Biochemist: The surface for our nanobody to cover is a patch of helices and neighbouring loops on endoribonuclease YbeY from Dehalococcoidia.

The target sequence is: MSILHSCAIMSTMEIDILFDDGFEGCLDEEWLHVIIESALKAENAGDNIEMSLLVTGQERIHRLNKEYRKIDKPTDVLSFAMEDEYHSEDGEDLSFVGFADDVRHLGEVIISFPQAIMQAEDHRHSVKKEVVILIIHGVLHLLGYDHMEDGEADIMEAREKIILESLSGDLL

The starting nanobody is: QVQLVESGGGLVQAGGSLRLSCAASGSDFSSYDFGWYRQAPGKQRELVAAIFAKGGIYYADSVKGRFTLSRDNAKNTVYLQMNSLKPEDTAVYYCNVFNVGNYWGQGTQVTVSS

Here is the predicted structure of the unmutated complex.
């Protein structure tokens, strides 16, 4: 298709990045966008995608973890997948072609920046690298990976490693 | 390559105030993100507050509303103003730079007596 003009034809990934109060400027928004886009492209997720990332603190992620996972403690990353809206169990595997006509709403990844800071120190690497690891983990969950069983965890960890290794050193 | 020196710790009665300072050496103070950690005896080190080069400030729930973090780029110093101190704030407080490497000060003792 010709790109004679108009950004309206070109834009296909809608990645919203939000910062809670107190975290504005803790991370570069454009950098976060590139990381998420790179993870989605490495997983061949397609171009018609919407998702969001929220960078927050321990209090909010704790409330969310308790409310939605019934776990009364903070965590480093949560993912809220919108699978049911796209994949009614369905159903429409053959309609994958029809799927390309619609925006795929993956959901939201939420990370605790204080937790990332603490884990980076524990892991002896940069906070930026820790954030990348958490974003990749969250994105894979939105794409349907799971790690509750041993075989699933191995597959997800392998994908995480591949994506992380595919990133330019400048991004880390 | 970044050296951090904390000061301002000491003994204070509950309800009192202290102001900690973290002086940083290095060529580009204004680009550093700073964290304040504390470690009480027998406990794990915890992040208390962080101030980011681009302006955001984080406070742990245990200190929110009582502690205020600020930076003075002209003096290459970060300040932690600690008000309404409680005995549970007793700890060694450490300054940390975490976005251009991982650099730590030697720590300064804060003791809050009841």
């Amino acid at each position: 298709m010709s790109i004679l003009h108009s950004c309206a034809i070109m834009s296909t990934m809608e990645i919203d990045i939000l910062f809670d109060d107190g975290f504005e400027g803790c991370l570069d928004e454009e950098w976060l966008h590139v990381i998420i886009e790179s993870a989605l492209k490495a997983e061949n997720a397609g171009d018609n995608i919407e998702m969001s990332l929220l960078v927050t603190g321990q209090e909010r992620i704790h409330r969310l973890n308790k409310e939605y996972r019934k776990i009364d403690k903070p965590t480093d990353v949560l993912s809220f997948a919108m699978e049911d809206e796209y994949h009614s169990e369905d159903g429409e595997d053959l309609s994958f072609v029809g799927f390309a006509d619609d925006v795929r709403h993956l959901g939201e990844v939420i990370i605790s920046f204080p937790q990332a800071i603490m884990q980076a120190e524990d892991h002896r690497h940069s906070v930026k690298k820790e954030v990348v690891i958490l974003i990749i983990h969250g994105v894979l969950h939105l794409l349907g990976y799971d790690h509750m069983e041993d075989g699933e965890a191995d597959i997800m960890e392998a994908r995480e490693k591949i994506i992380l290794e595919s990133l330019s050193g400048d991004l880390l | 390559q970044v050296q951090l020196v904390e000061s301002g710790g000491g003994l204070v009665q509950a309800g009192g105030s202290l102001r900690l300072s973290c002086a940083a050496s290095g060529s580009d103070f204004s680009s550093y993100d700073f964290g304040w950690y504390r470690q009480a005896p027998g406990k794990q080190r915890e992040l208390v507050a962080a101030i980011f080069a681009k302006g955001g400030i984080y406070y742990a729930d245990s200190v929110k509303g009582r502690f205020t973090l600020s930076r003075d780029n002209a003096k290459n110093t970060v300040y932690l103003q600690m008000n309404s101190l409680k005995p549970e704030d007793t700890a060694v407080y450490y300054c940390n730079v975490f976005n251009v490497g991982n650099y730590w000060g030697q720590g300064t003792q804060v003791t809050v007596s009841s």

How should I read the effect of each step?

Structural biologist: Every structure and outcome is computed, and none is confirmed by experiment. Each step is compared with the parent sequence, meaning the best design up to that point. Numbering runs sequentially along each chain and follows no antibody scheme.

Biochemist: What's the likely effect of Phe98→Asn in the binder's CDR3?

Structural biologist: Likely a loss in binding. An aromatic ring gives way to a small amide, but neither version is placed reliably on the target, so contacts cannot explain the loss.

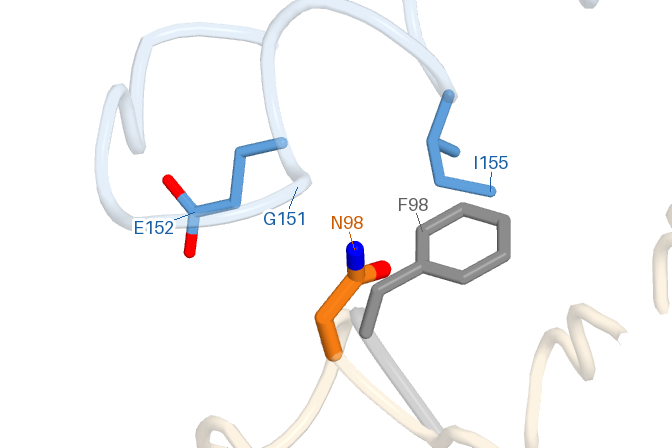
Phe98→Asn with target Gly151, Glu152 and Ile155, showing the old side chain in gray, the new in orange and target residues in blue. The close-ups each come from a single predicted structure, whose polar contacts are dashed; the discussion ignores those that don't recur across predictions.

Biochemist: After Val100→Gly, Gly101→Leu and Asn102→Gln in CDR3, does the nanobody bind more or less avidly?

Structural biologist: Less avidly, the prediction suggests. There is still no dependable pose to interpret, and the starting design remains the parent sequence.

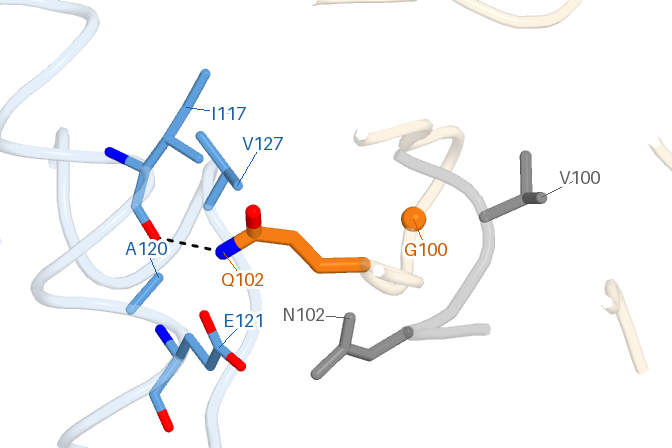
Asn102→Gln and Val100→Gly with target Ile117, Glu121 and Val127.

Biochemist: Does Tyr58→Glu in CDR2, with Phe98→Asn and Val100→Gly, leave affinity intact?

Structural biologist: Predicted affinity actually rises greatly, and this becomes the parent sequence. A defined pose emerges. Binder Glu58 rests against target Phe23 and Gly57 and hydrogen-bonds to the backbone of target Gln58 and Glu59, despite the latter's like charge. Binder Asn98 meets target Ile117, while Gly100 makes no lasting contact. This step alone cannot apportion the credit.

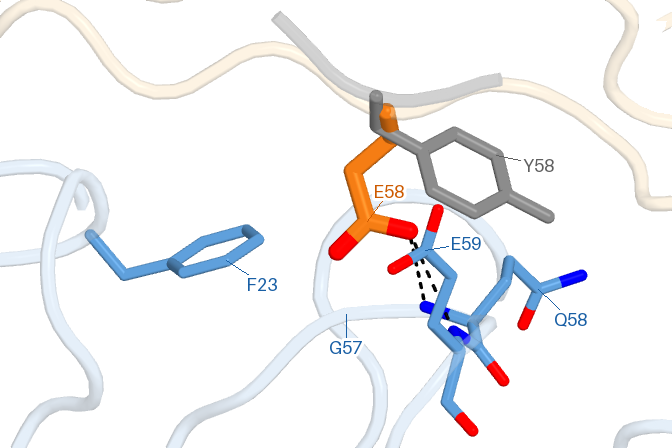
Tyr58→Glu with target Phe23, Gly57, Gln58 and Glu59.

Biochemist: Explain briefly how Lys54→Gly in CDR2, with Asn96→Leu and Asn98→Asp in CDR3, changes binding.

Structural biologist: They severely erode predicted binding, and the pose becomes uncertain. In the parent sequence, Lys54 lies against target Gly22, while Asn98 contacts target Ile117 and Asn96 grazes it. A charge beside that hydrophobic residue may be costly, though any of the three mutations could be responsible.

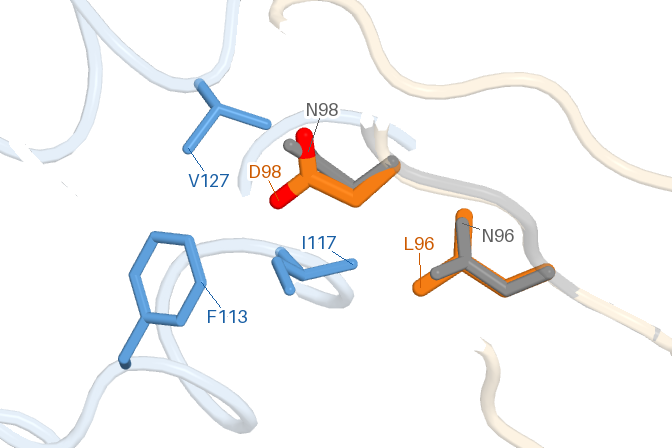
Asn98→Asp and Asn96→Leu with target Phe113, Ile117 and Val127.

Biochemist: Can Glu58→Arg, Asn98→Leu and Asn102→Tyr be regarded as beneficial?

Structural biologist: No, they are predicted to be highly detrimental. Binder Asn102 normally hydrogen-bonds to the backbone of target Ile117 and touches target Val127. With it and two other contact residues replaced, no clear pose survives. Arginine and tyrosine may be too bulky here.

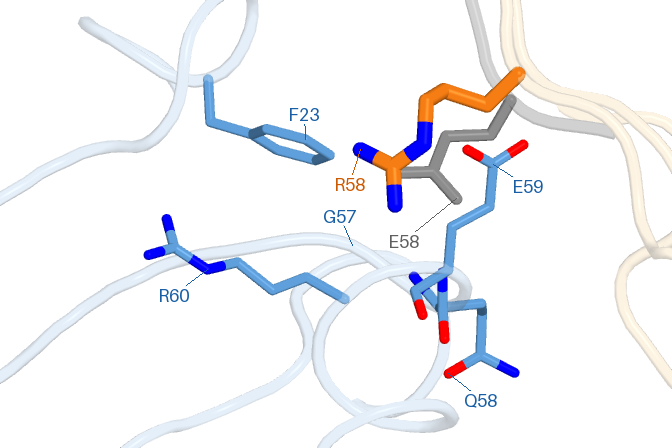
Glu58→Arg with target Phe23, Gln58, Glu59 and Arg60.

Biochemist: What's the likely effect of Glu58→Tyr alone?

Structural biologist: Likely a large loss in binding. Restoring tyrosine unsettles the pose even with Asn98 and Gly100 present, so binder position 58 matters in itself. The ring may not fit where glutamate lies between target Phe23 and the backbone around target Gln58.

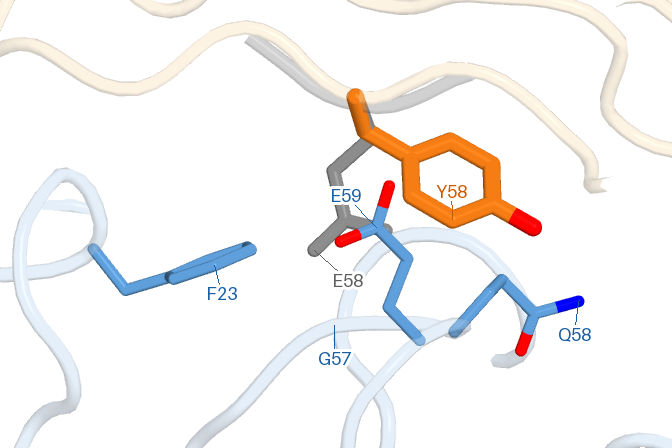
Glu58→Tyr with target Phe23, Gly57, Gln58 and Glu59.

Biochemist: After Glu58→Val, Tyr59→Gln and Asn98→Arg, is binding more or less avid?

Structural biologist: Much less avid, as modelled, with no reliable placement. Valine cannot make glutamate's side-chain hydrogen bonds, and arginine brings bulk and charge toward target Ile117. Binder Tyr59, in CDR2, only brushes target Glu59, so its part is unclear.

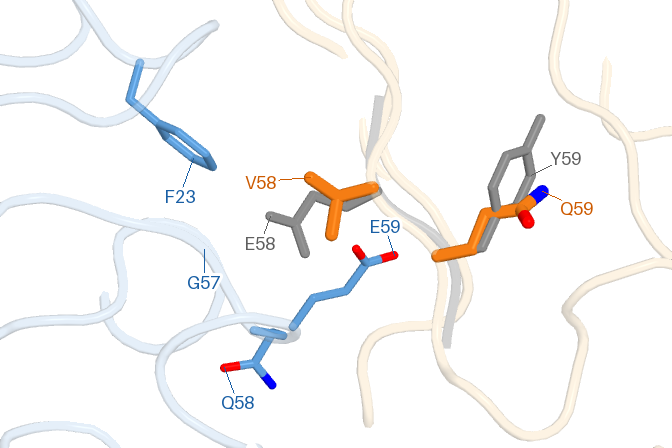
Glu58→Val and Tyr59→Gln with target Phe23, Gln58 and Glu59.

Biochemist: Does Asp33→Gly in CDR1, with Phe52→Lys and Tyr59→Ser in CDR2, leave affinity intact?

Structural biologist: No, predicted affinity drops steeply and the pose is lost. Binder Phe52 nestles against target Phe23, Cys26 and Phe113, a nonpolar cluster that probably suits lysine poorly. The other two replaced residues make only glancing contacts, but could help shape the binder.

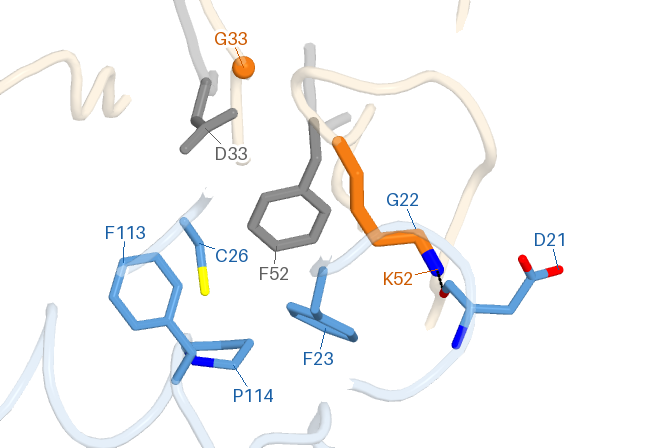
Phe52→Lys and Asp33→Gly with target Phe23, Cys26 and Phe113.

Biochemist: How do Phe52→Glu, Asn98→Leu and Asn102→Arg change binding?

Structural biologist: They sharply weaken modelled binding, leaving no settled pose. A charge again replaces the ring facing the target's nonpolar cluster, while the binder's contacts with target Ile117 and Val127 may suffer too.

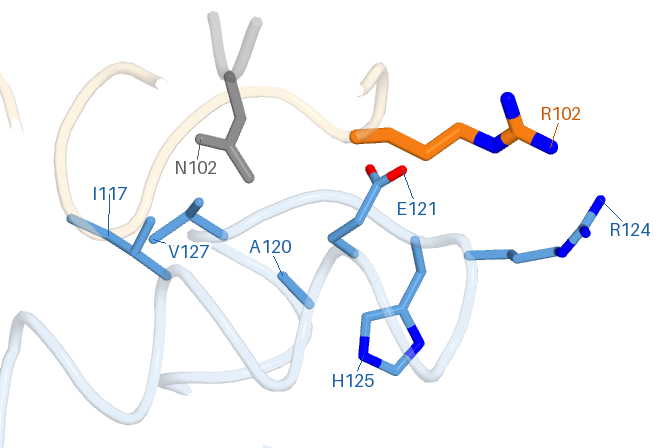
Asn102→Arg with target Ile117, Glu121, Arg124 and Val127.

Biochemist: Can Lys54→His and Gly56→Thr in CDR2, with Asn96→Phe, be considered helpful?

Structural biologist: No, they are computed to be very harmful. Binder Lys54 leans on target Gly22, and Gly56 skims it. Added bulk there or beside target Ile117 might crowd the interface, but the variant has no trustworthy pose to show it.

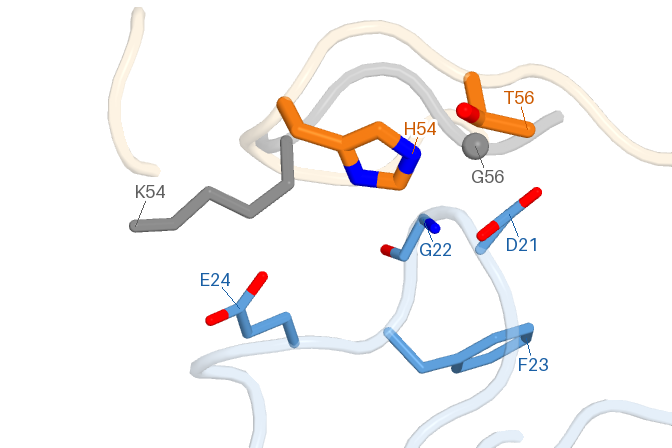
Lys54→His and Gly56→Thr with target Asp21, Gly22, Phe23 and Glu24.

Biochemist: What's the likely effect of Asn96→Ile by itself?

Structural biologist: Likely a large loss in binding, along with the defined pose. Binder Asn96 hardly reaches target Ile117, so its contacts don't explain this. It may instead support the conformation of CDR3.

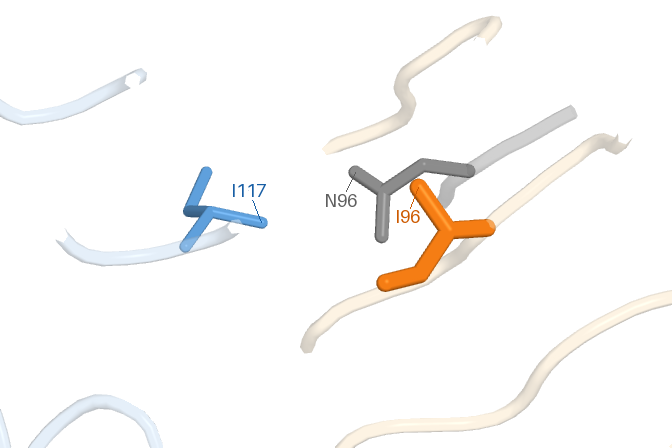
Asn96→Ile with target Ile117.

Biochemist: After Glu58→Gln, does the nanobody bind more or less avidly?

Structural biologist: More avidly, by prediction, and this becomes the parent sequence. Glutamine keeps glutamate's length without its charge, plausibly easing repulsion from target Glu59. The pose shifts, and binder Gln58 lies against target Gly22 and Phe23 without the earlier backbone hydrogen bonds.

The framework adjusts too. Binder Leu47 moves from target Gln58 onto target Phe23, and the backbone of binder Arg45 hydrogen-bonds to target Gln58. Binder Tyr37 trades its hydrogen bond to target Pro114 for packing, and binder Lys64 loses its salt bridge with target Glu59.

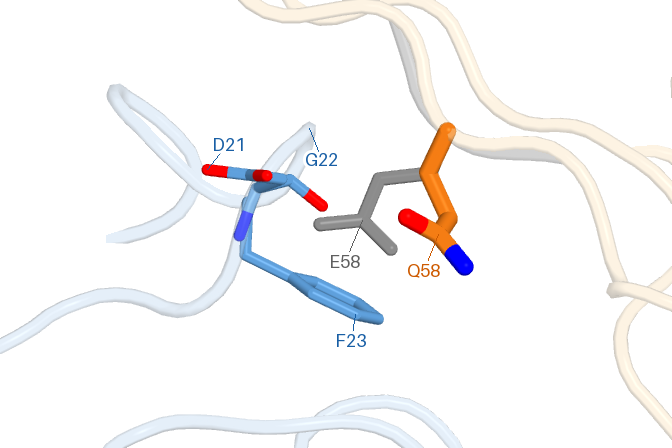
Glu58→Gln with target Asp21, Gly22 and Phe23.

Biochemist: Does Asn102→Gln leave affinity intact?

Structural biologist: No, expected affinity falls sharply, and placement becomes unreliable. The amide is retained, but one extra methylene may spoil its hydrogen bond to the backbone of target Ile117 or its fit against target Val127.

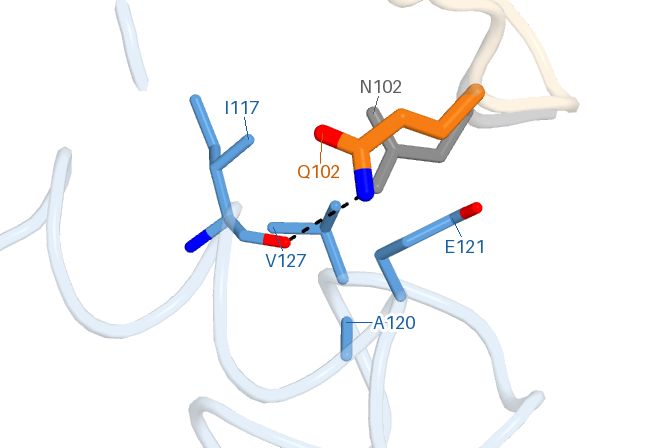
Asn102→Gln with target Ile117, Ala120, Glu121 and Val127.

Biochemist: Explain briefly how Gly56→Glu, Gln58→Asp and Asn96→Lys change binding.

Structural biologist: They greatly erode predicted binding, with no convincing pose. Binder Gly56 lightly touches target Gly22 and Glu24, and binder Gln58 rests on the same acidic loop, so new negative charges may be repelled. Losing Asn96 could also account for it.

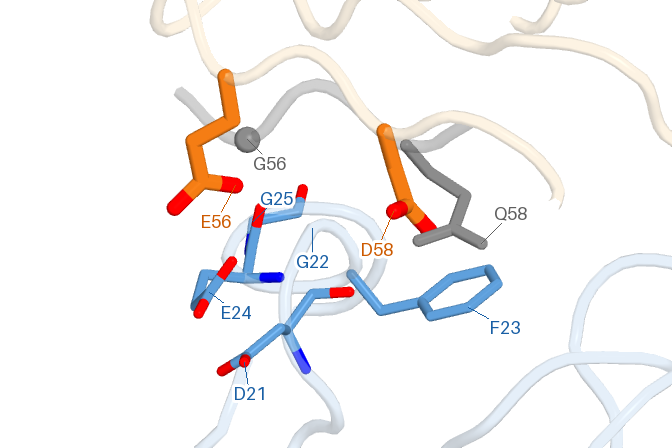
Gln58→Asp and Gly56→Glu with target Asp21, Gly22, Phe23 and Glu24.

Biochemist: Can Asn102→Val be regarded as beneficial for engaging the target?

Structural biologist: Yes, it is predicted to be beneficial, and it joins the parent sequence. Valine gives up asparagine's hydrogen bond and sits against target Ile117 and Glu121. Binder Gly100 gains a backbone-to-backbone hydrogen bond with target Val127, and binder Trp104 gains a hydrogen bond to target Glu121. A compact nonpolar side chain may let CDR3 settle better against this helix.

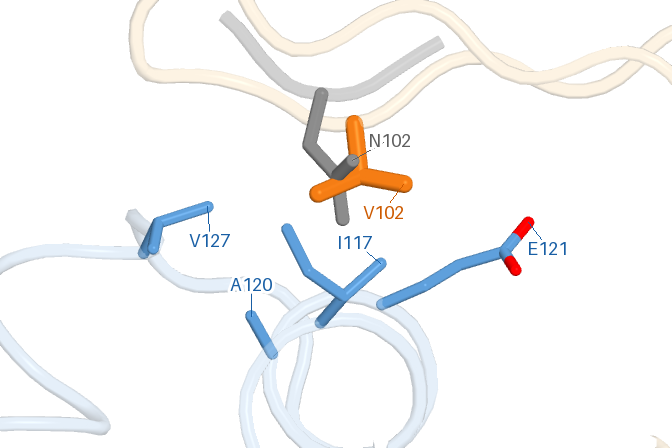
Asn102→Val with target Ile117, Ala120, Glu121 and Val127.

Biochemist: What's the likely effect of Asp33→Met, Phe52→Val and Asn96→Trp?

Structural biologist: Likely a major loss in binding, with the pose unresolved. Valine is nonpolar but probably too small to cover target Phe23, Gly25, Cys26 and Phe113 as binder Phe52 does. The other mutations enlarge residues with marginal contacts and may contribute.

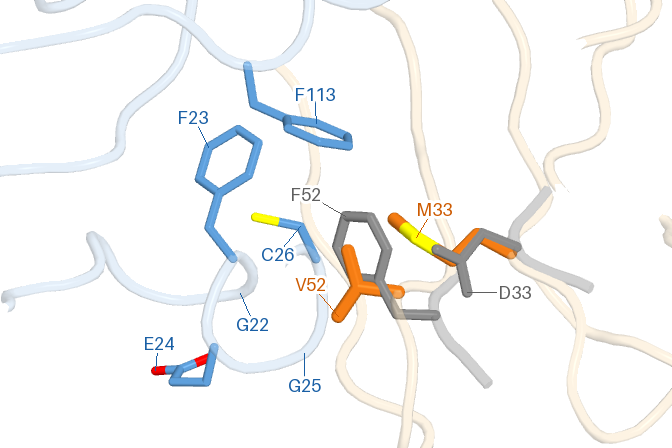
Phe52→Val and Asp33→Met with target Phe23, Gly25, Cys26 and Phe113.

Biochemist: After Gly55→Ser and Ile57→His in CDR2, with Asn96→Ala, is binding more or less avid?

Structural biologist: Far less avid in the prediction, which yields no firm pose. The original residues merely graze target Gly25, Gly22 and Ile117, respectively, so direct contacts explain little.

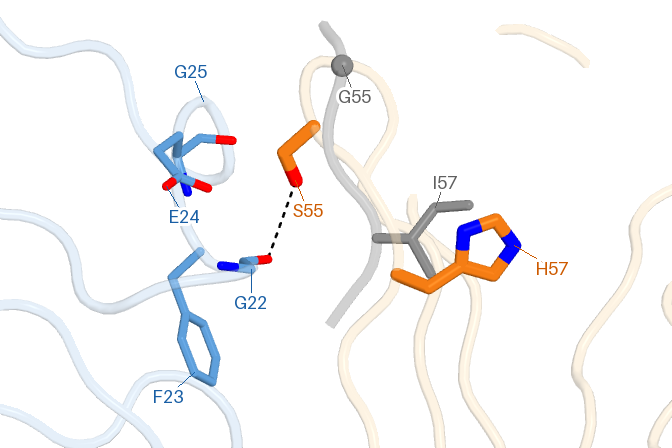
Gly55→Ser and Ile57→His with target Gly22, Phe23, Glu24 and Gly25.

Biochemist: Does Gly55→Ala leave affinity intact?

Structural biologist: No, computed affinity drops greatly, and the pose is no longer defined. Binder Gly55 scarcely meets target Gly25. Perhaps the CDR2 turn needs backbone angles that glycine adopts easily, or lacks room for a methyl group.

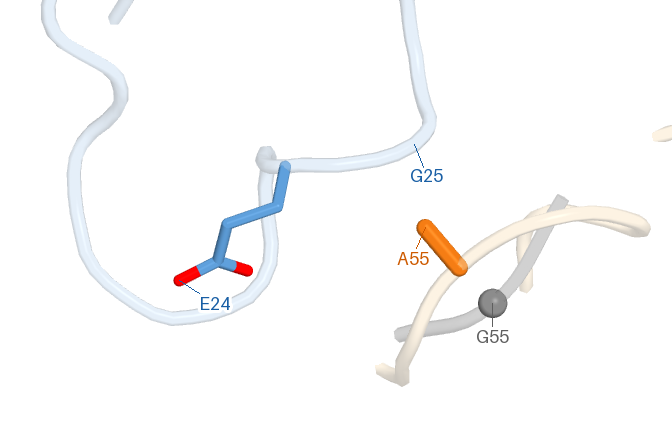
Gly55→Ala with target Glu24 and Gly25.

Biochemist: Which design comes out best overall?

Structural biologist: The one carrying Tyr58→Gln, Phe98→Asn, Val100→Gly and Asn102→Val. It is predicted to bind far better than the start, with a confidently modelled interface.

Its sequence is: QVQLVESGGGLVQAGGSLRLSCAASGSDFSSYDFGWYRQAPGKQRELVAAIFAKGGIQYADSVKGRFTLSRDNAKNTVYLQMNSLKPEDTAVYYCNVNNGGVYWGQGTQVTVSS

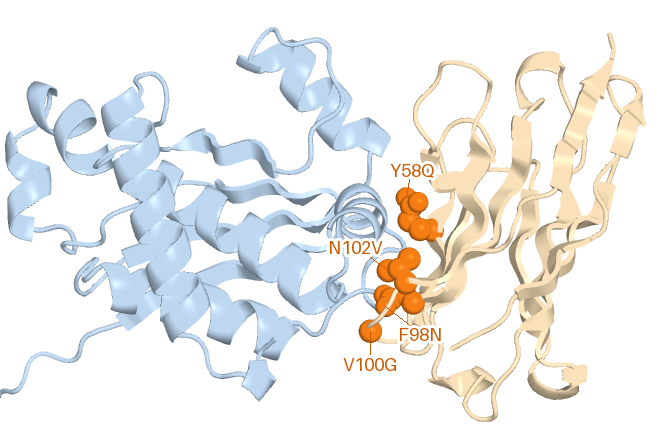
The whole final complex, with the target pale blue, the binder pale orange and side chains that differ from the start as orange spheres.

Biochemist: So what does this target want from a binder?

Structural biologist: The predictions favor covering two neighbouring nonpolar areas. At target Phe23, Cys26 and Phe113, they favor the binder's aromatic Phe52, with neutral Gln58 also meeting Phe23. Around target Ile117, they favor compact Val102 alongside Asn98 and Gly100, although neither of those two is shown to help alone.

The binder's framework carries much of the remaining interface. Tyr37, Leu47 and Trp104 together cover target Phe23, Pro114, Ile117 and Met118. Binder Gln44 hydrogen-bonds to target Gln115, and binder Asp61 forms a salt bridge with target Arg63.

Single mutations argue against tyrosine at binder position 58, glutamine at 102, isoleucine at 96 and alanine at 55. Combined mutations suggest, less firmly, avoiding charged or small residues at 52, charges at 98, bulky residues at 102 and added acids facing the target's acidic loop.